A proline at the start of a helix is the most distinctive residue of this site, a largely helical surface on a DUF5055 domain-containing protein from Catenibacterium.

Target: MEKTNSTTIKFAYEGKNYELGYTREIVGKMVGEGFEIEKAAKNPLDAIYELFINSFEMNHQDTDIDTREKILKNLGNKEHLFAVLVEMFSEPIEFLGEPEKNAIEWTV

Starting antibody Fv: VH: EVQLVQSGAEVKKPGESLKISCKGSGYNFTHHFMGWVRQMPGKGLEWMGIIFPQISHARYSPSFQGQVTISADKSISTAYLQWSSLKASDTAMYYCARANLLTISLDFWGQGTLVTVSS VL: DIVMTQSPDSLAVSLGERATINCKSSQSLYSSLFEKSGLAWYQQKPGQPPKLLIYWGSTRASGVPDRFSGSGSGTDFTLTISSLQAEDVAVYYCQQSYNTSITFGQGTKVEIK

In silico complex, binder last:
Amino acid sequence: MEKTNSTTIKFAYEGKNYELGYTREIVGKMVGEGFEIEKAAKNPLDAIYELFINSFEMNHQDTDIDTREKILKNLGNKEHLFAVLVEMFSEPIEFLGEPEKNAIEWTV
Amino acid sequence: EVQLVQSGAEVKKPGESLKISCKGSGYNFTHHFMGWVRQMPGKGLEWMGIIFPQISHARYSPSFQGQVTISADKSISTAYLQWSSLKASDTAMYYCARANLLTISLDFWGQGTLVTVSS
Amino acid sequence: DIVMTQSPDSLAVSLGERATINCKSSQSLYSSLFEKSGLAWYQQKPGQPPKLLIYWGSTRASGVPDRFSGSGSGTDFTLTISSLQAEDVAVYYCQQSYNTSITFGQGTKVEIK
């Protein structure tokens, strides 16, 4: 079924399986609370934290903040993790991007 | 292997436009920052600005804001530095450098593009 | 912008002797999240692009000889070359890597005495 073809991050930790990702609703809530993706280019260390913590909201709303932080501390390859989180955050709103060619012209 | 290959040396006159390039290979271009560094003859390193190609967002040092444009074309893994109107004081070596997203260290550098601006 | 100040501006050291370069930032570069300071060191030999030596204050980049070490935290940092070799003649730069408003120190020229 074509529900969403979003990239997710999957791992096991302390006997539980995790699948992290974003929905349009999660992205909308983060933006409504003041998150800007440009923060990834301005303050990367703050941005990776906010992106990671909120990626649990897709499937793991019950996981408390302390556990999310503990997992972040223990995940390897955080540079790659950051790049993937930025990509995942952007996927639900890609339709807002500028078309690269064959743009539909419109008027008021 | 990671490589950053810059376009060749340029000899220009004041008032001319210029766009130099930096092509990255051997890595995922959109998963790193790309920065530009100026080095005037006999001088130190000057940060010009950075682009995050994944989100098409550039940030500039205050000294270069409004003086240059930094851009990228993700489809060909290439970053650009451009001037609309060169000055003699733009004579310098220009390096591109890849920056790690978290350490923000410049782990790979291009070979440099020498730009000479004289009448 | 975070101002990076290096000392000395130049340094002459005999082969095999220790070279010490200092770098001071105008504000703390410490990240509590990573428990590291956002500070990098570069080497630039004549006619070559810069090369990363040290990142996060004290971590050597791949392929950098053990004689290069970084130390310090917060606002005060040191690059040490424990036994200077002829090929270490270069200009050395520190860089704040705390955020993407990158700034460099003015550089320290190291020469053989």

Binder residues are marked HC or LC and numbered sequentially along each chain; unmarked residues are the target's, including that proline, P44. All structures and outcomes are computed, so experiments might disagree.

## Step 1

Introduced into the starting design, HC H31->W + HC L102->H + LC T100->Y produces a large loss in predicted binding. The variant cannot be placed reliably. It gives up HC L102, which lies in CDR-H3 against L45, I48, K78, E79 and F82, and enlarges the residues facing A83 and P44, so several causes are plausible.

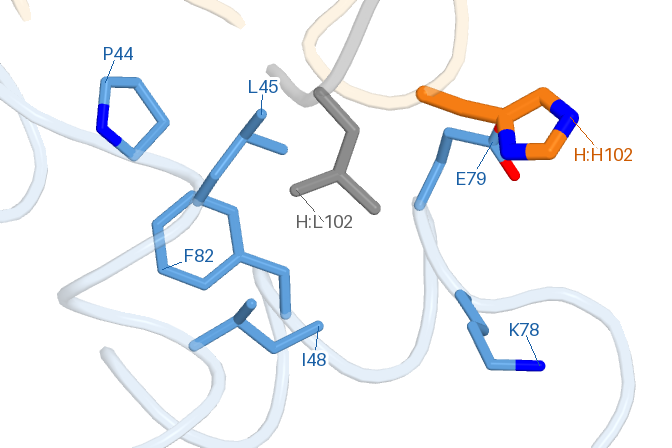
HC L102->H overlaid on the earlier pose near L45, I48 and F82, with the old side chain gray, the new orange and the target blue. Each close-up shows one of several predicted models, with close polar atoms joined by dashes; a bond that most other predictions lack is treated as absent in the text.

## Step 2

What HC Q54->L + HC L106->F + LC S97->A does to predicted binding is improve it, and this becomes the current lead. In CDR-H2, HC L54 trades a hydrogen bond to the A83 backbone for packing against A83, alongside V86 and E87. Leucine may suit this partly nonpolar patch, though the other substitutions could contribute without contacting the target.

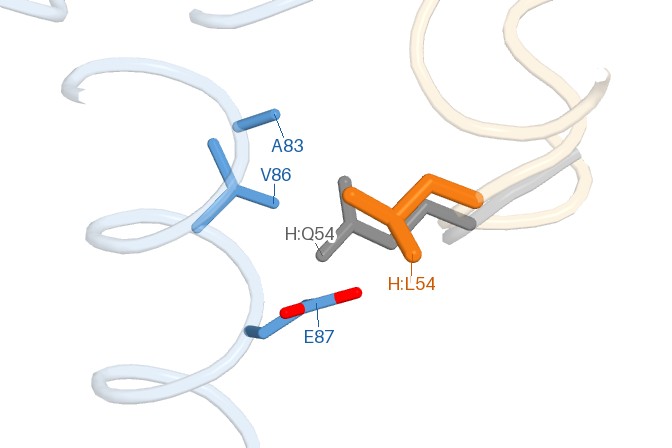
HC Q54->L beside A83, V86 and E87.

## Step 3

Versus the current lead, HC I55->H + HC L101->I + LC T100->D is probably a much weaker binder. No dependable pose emerges. The original residues meet I37, F82/A83 and the A41/K42 backbone, respectively; aspartate may be poorly suited to facing backbone carbonyls.

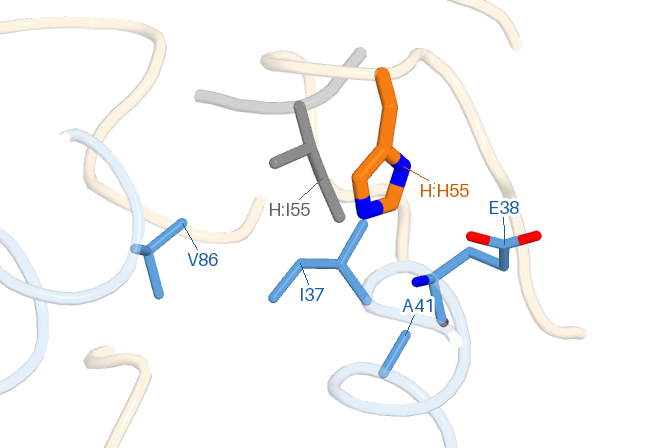
HC I55->H near I37, E38, A41 and V86.

## Step 4

The predicted outcome for HC F33->L + HC L102->D + LC L33->Y is a large loss. HC D102 leaves the hydrophobic patch for N77 and K78, HC L33 only grazes P44, and LC Y33 shifts from Y49 to L72 and K73. New backbone hydrogen bonds apparently cannot repay the lost packing.

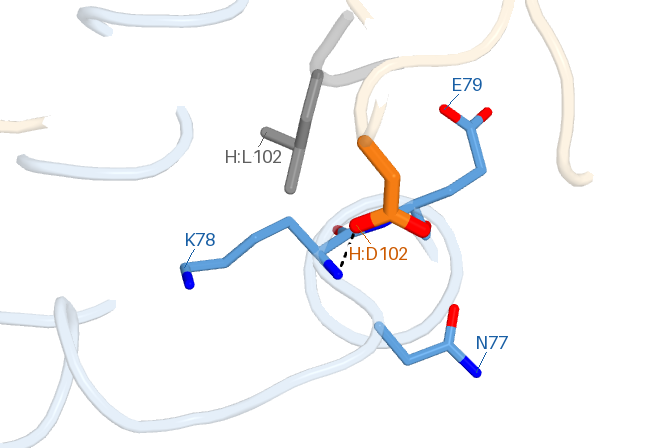
HC L102->D near N77, K78 and E79, with the old binder overlaid on the new pose.

## Step 5

In a phrase, the prediction for HC F33->Y + HC L102->S is much worse. The pose is unresolved. Serine is probably too small and polar to replace leucine, while tyrosine adds a hydroxyl to a ring that rested against nonpolar A41 and P44.

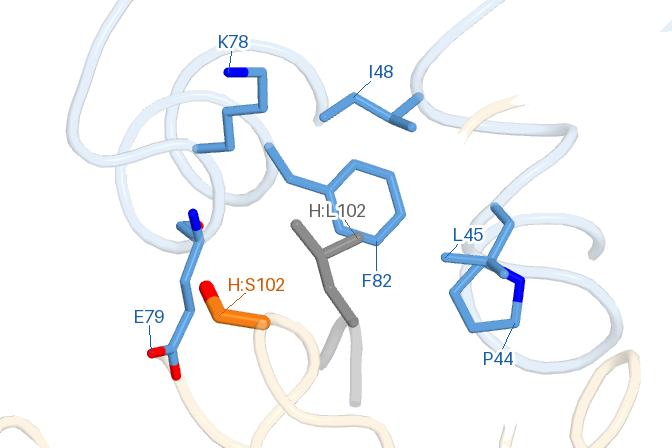
HC L102->S overlaid on the earlier pose near P44, L45, I48 and F82.

## Step 6

Introduced into the current lead, HC F52->L + HC L54->Q + HC I104->V sharply reduces predicted binding. All three positions now only brush the target, and LC T100 loses its hold on K42 and P44. Smaller or more polar side chains seem to loosen the whole interface.

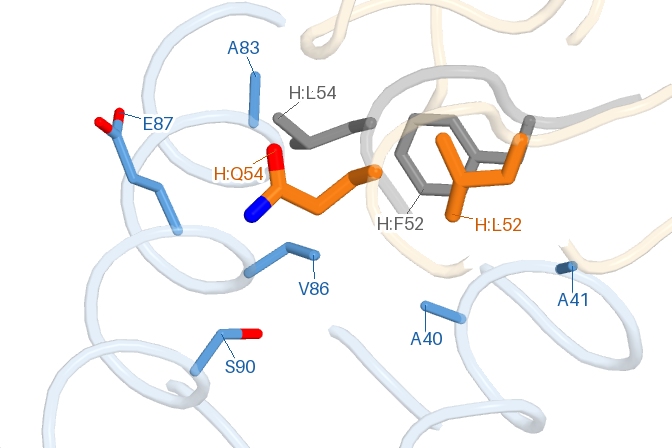
HC L54->Q and HC F52->L near A40, A41, V86 and E87.

## Step 7

What LC S31->G + LC L33->V + LC Y98->R does to modelled binding is reduce it. In CDR-L1, the shorter LC V33 no longer reaches Y49, and LC G31 loses a faint contact with L45. LC R98 skims L45 much as tyrosine did.

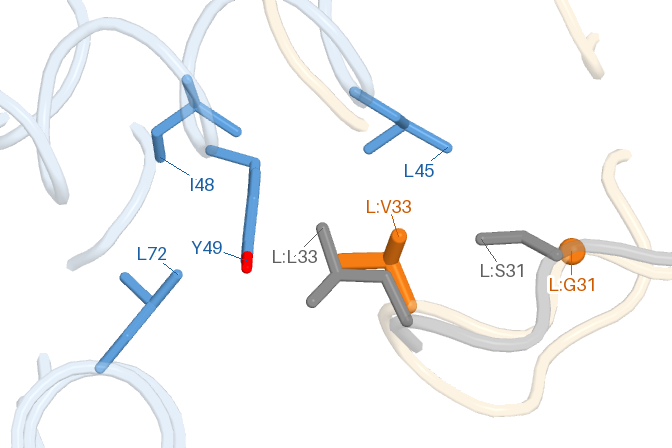
LC L33->V and LC S31->G near L45, I48, Y49 and L72.

## Step 8

Against the current lead, HC L54->K + HC I55->N + LC F34->Y is expected to bind far more weakly. With no trustworthy pose, I can only infer that polar groups are unwelcome where these residues met V86, I37 and L45, respectively.

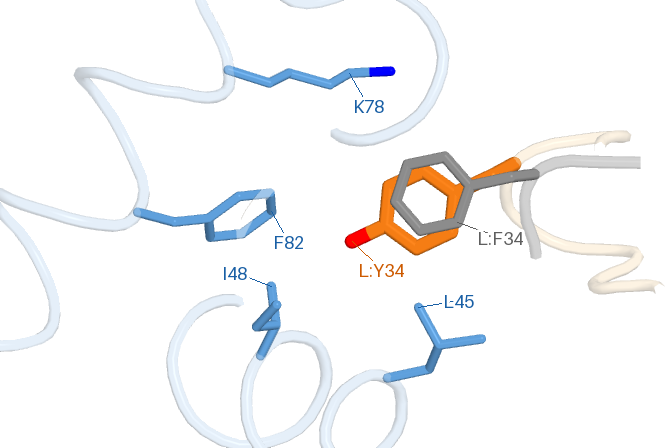
LC F34->Y near L45, I48, K78 and F82.

## Step 9

The computed outcome for HC F52->L + LC S31->A + LC N99->S is a large loss. HC L52 keeps A40 and A41 but misses V86, while the LC positions remain marginal. Both variants carrying this leucine fare badly, suggesting that the ring's reach matters.

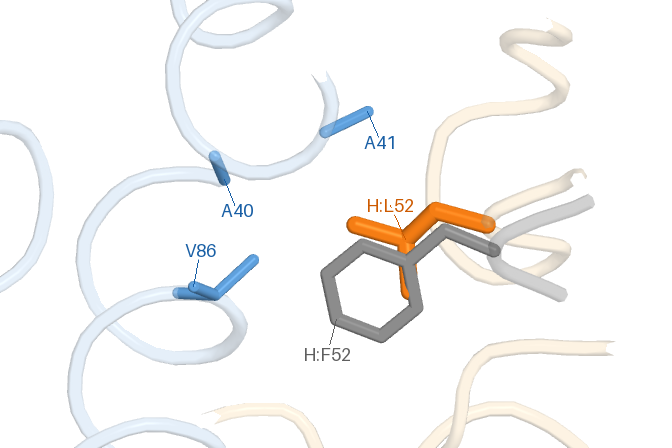
HC F52->L beside A40, A41 and V86.

## Step 10

In a word, the prediction for HC H32->Y + HC N100->P is better, making this the current lead. HC Y32 has no stable target contact, and HC P100 lies against E79 as asparagine did. However, the backbones of HC L101, L102 and T103 now hydrogen-bond to E79. Proline may shape CDR-H3 to cradle the carboxylate, although its effect is not isolated.

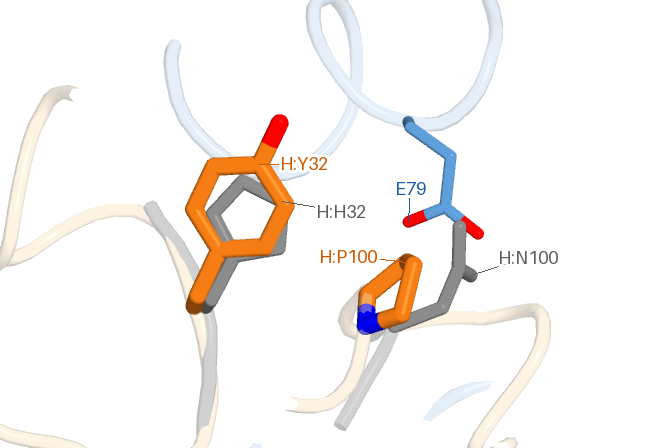
HC N100->P and HC H32->Y with E79.

## Step 11

Introduced into the current lead, HC I55->Y + HC H57->I + HC L102->N produces a large predicted loss. HC Y55 gains hydrogen bonds to the V86 and S90 backbone, and HC I57 adds I37. But HC N102 retains only F82, HC F52 leaves A40 and A41, and HC L101 releases E79. The central losses seem to outweigh the peripheral gains.

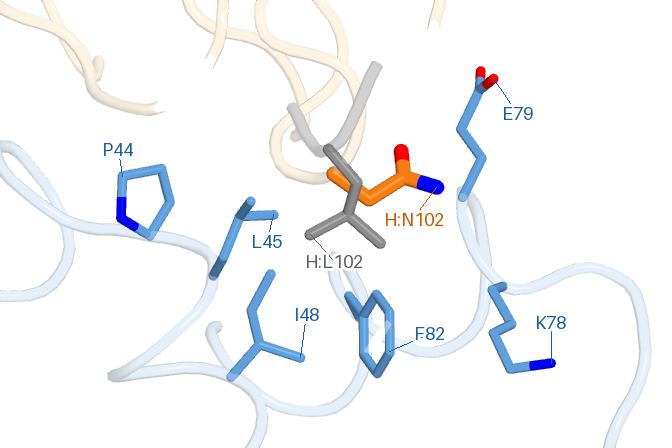
HC L102->N near P44, L45, I48 and F82.

## Step 12

What LC L33->T + LC E35->Y + LC T100->L does to predicted binding is greatly reduce it. LC Y35 forfeits a salt bridge with K73, and LC T33 moves from L72 to L45. In CDR-L3, LC L100 still meets A41 and P44 but, lacking a hydroxyl, loses the hydrogen bonds to the A41/K42 backbone.

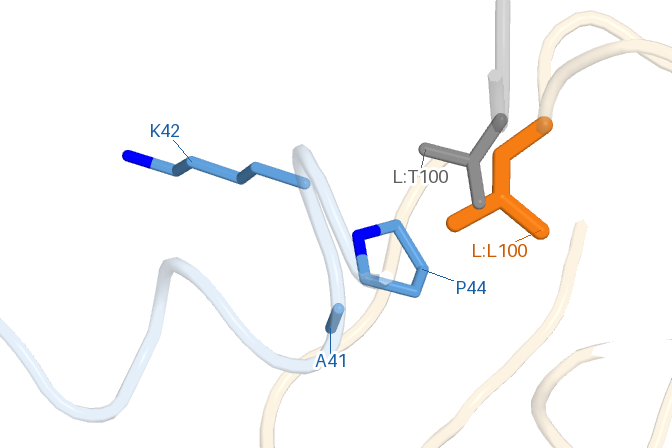
LC T100->L beside A41, K42 and P44.

## Step 13

Versus the current lead, HC I104->M + LC G57->A + LC I102->L is probably the stronger binder, and it is carried forward. The longer, flexible HC M104 reaches L45 as well as P44. Neither LC substitution contacts the target, but LC L33 gains Y49 and LC F34 gains I48. Fuller hydrophobic coverage plausibly outweighs lost contacts from HC R59 to A41 and HC T103 to E79.

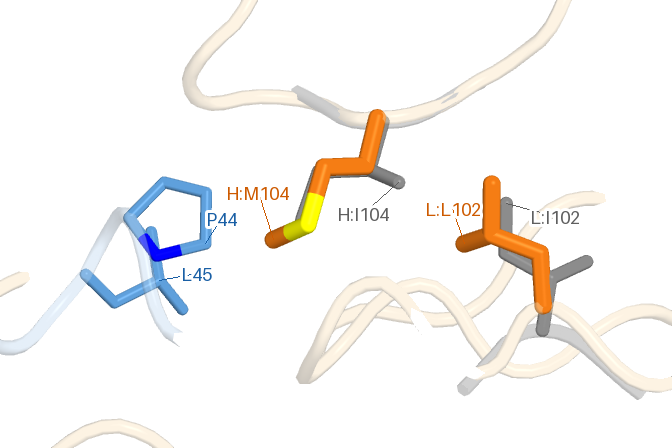
HC I104->M and LC I102->L with P44 and L45.

## Step 14

The predicted outcome for HC L102->Y + LC Y98->E is a large loss. HC Y102 keeps K78, E79 and F82 but loses P44, L45 and I48, and both it and HC L101 lose their backbone bonds to E79. The ring seems a poor fit for leucine's space. LC E98 remains at the fringe of L45.

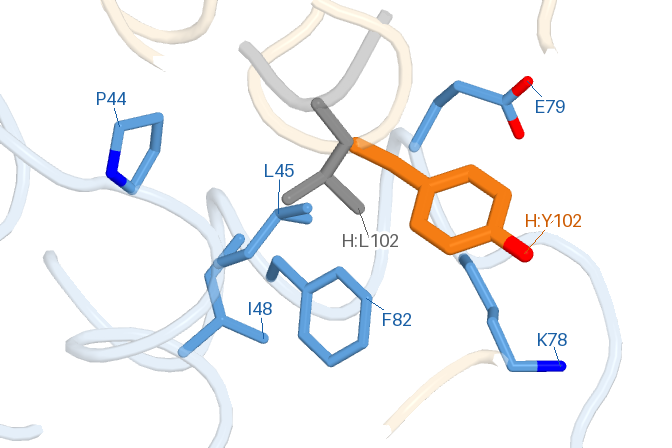
HC L102->Y near P44, L45, I48, E79 and F82.

## Step 15

In a word, the prediction for HC L54->H + LC Y98->L is worse. HC H54 keeps E87 but loses V86, consistent with a preference for a nonpolar side chain here. LC L98 makes only glancing contact, and HC R59 sits near the similarly charged K42.

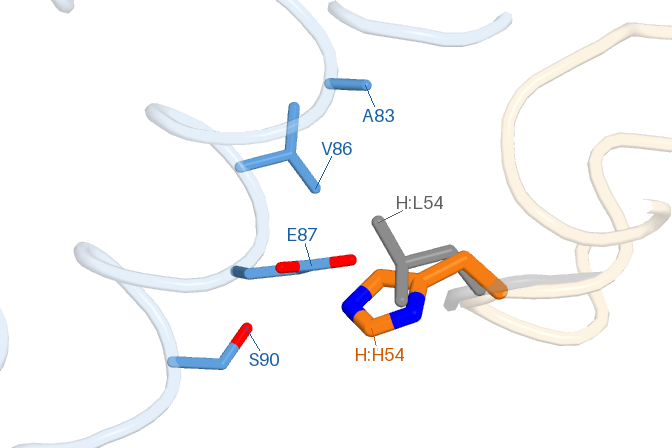
HC L54->H near A83, V86, E87 and S90.

## What the target wants

The best design combines the substitutions from steps 2, 10 and 13. It has a confidently modelled interface and is predicted to bind far better than the start.

Final design: VH: EVQLVQSGAEVKKPGESLKISCKGSGYNFTHYFMGWVRQMPGKGLEWMGIIFPLISHARYSPSFQGQVTISADKSISTAYLQWSSLKASDTAMYYCARAPLLTMSFDFWGQGTLVTVSS VL: DIVMTQSPDSLAVSLGERATINCKSSQSLYSSLFEKSGLAWYQQKPGQPPKLLIYWASTRASGVPDRFSGSGSGTDFTLTISSLQAEDVAVYYCQQAYNTSLTFGQGTKVEIK

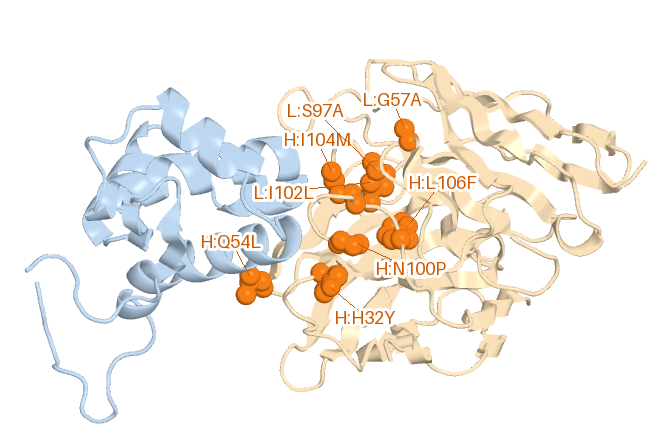
The final complex, with the target pale blue, the binder pale orange and changed side chains as orange spheres.

The predictions favor a hydrophobic center: HC L102 among P44, L45, I48 and F82, flanked by HC L101, HC M104 and LC F34. HC F33 and HC F52 supply rings around A41, while aliphatic HC L54, HC I55 and LC L33 cover V86, I37 and Y49/L72, respectively.

The favored polar contacts are specific: the CDR-H3 backbone following HC P100 holds E79, the small hydroxyl-bearing LC T100 engages the A41/K42 backbone, and acidic LC E35 pairs with K73.

The predictions argue against polar or aromatic replacements at HC L102, shrinking HC F52, replacing LC T100, and adding polarity at HC L54 or HC I55. Because substitutions always came in groups, these preferences are inferences, best supported at HC L102.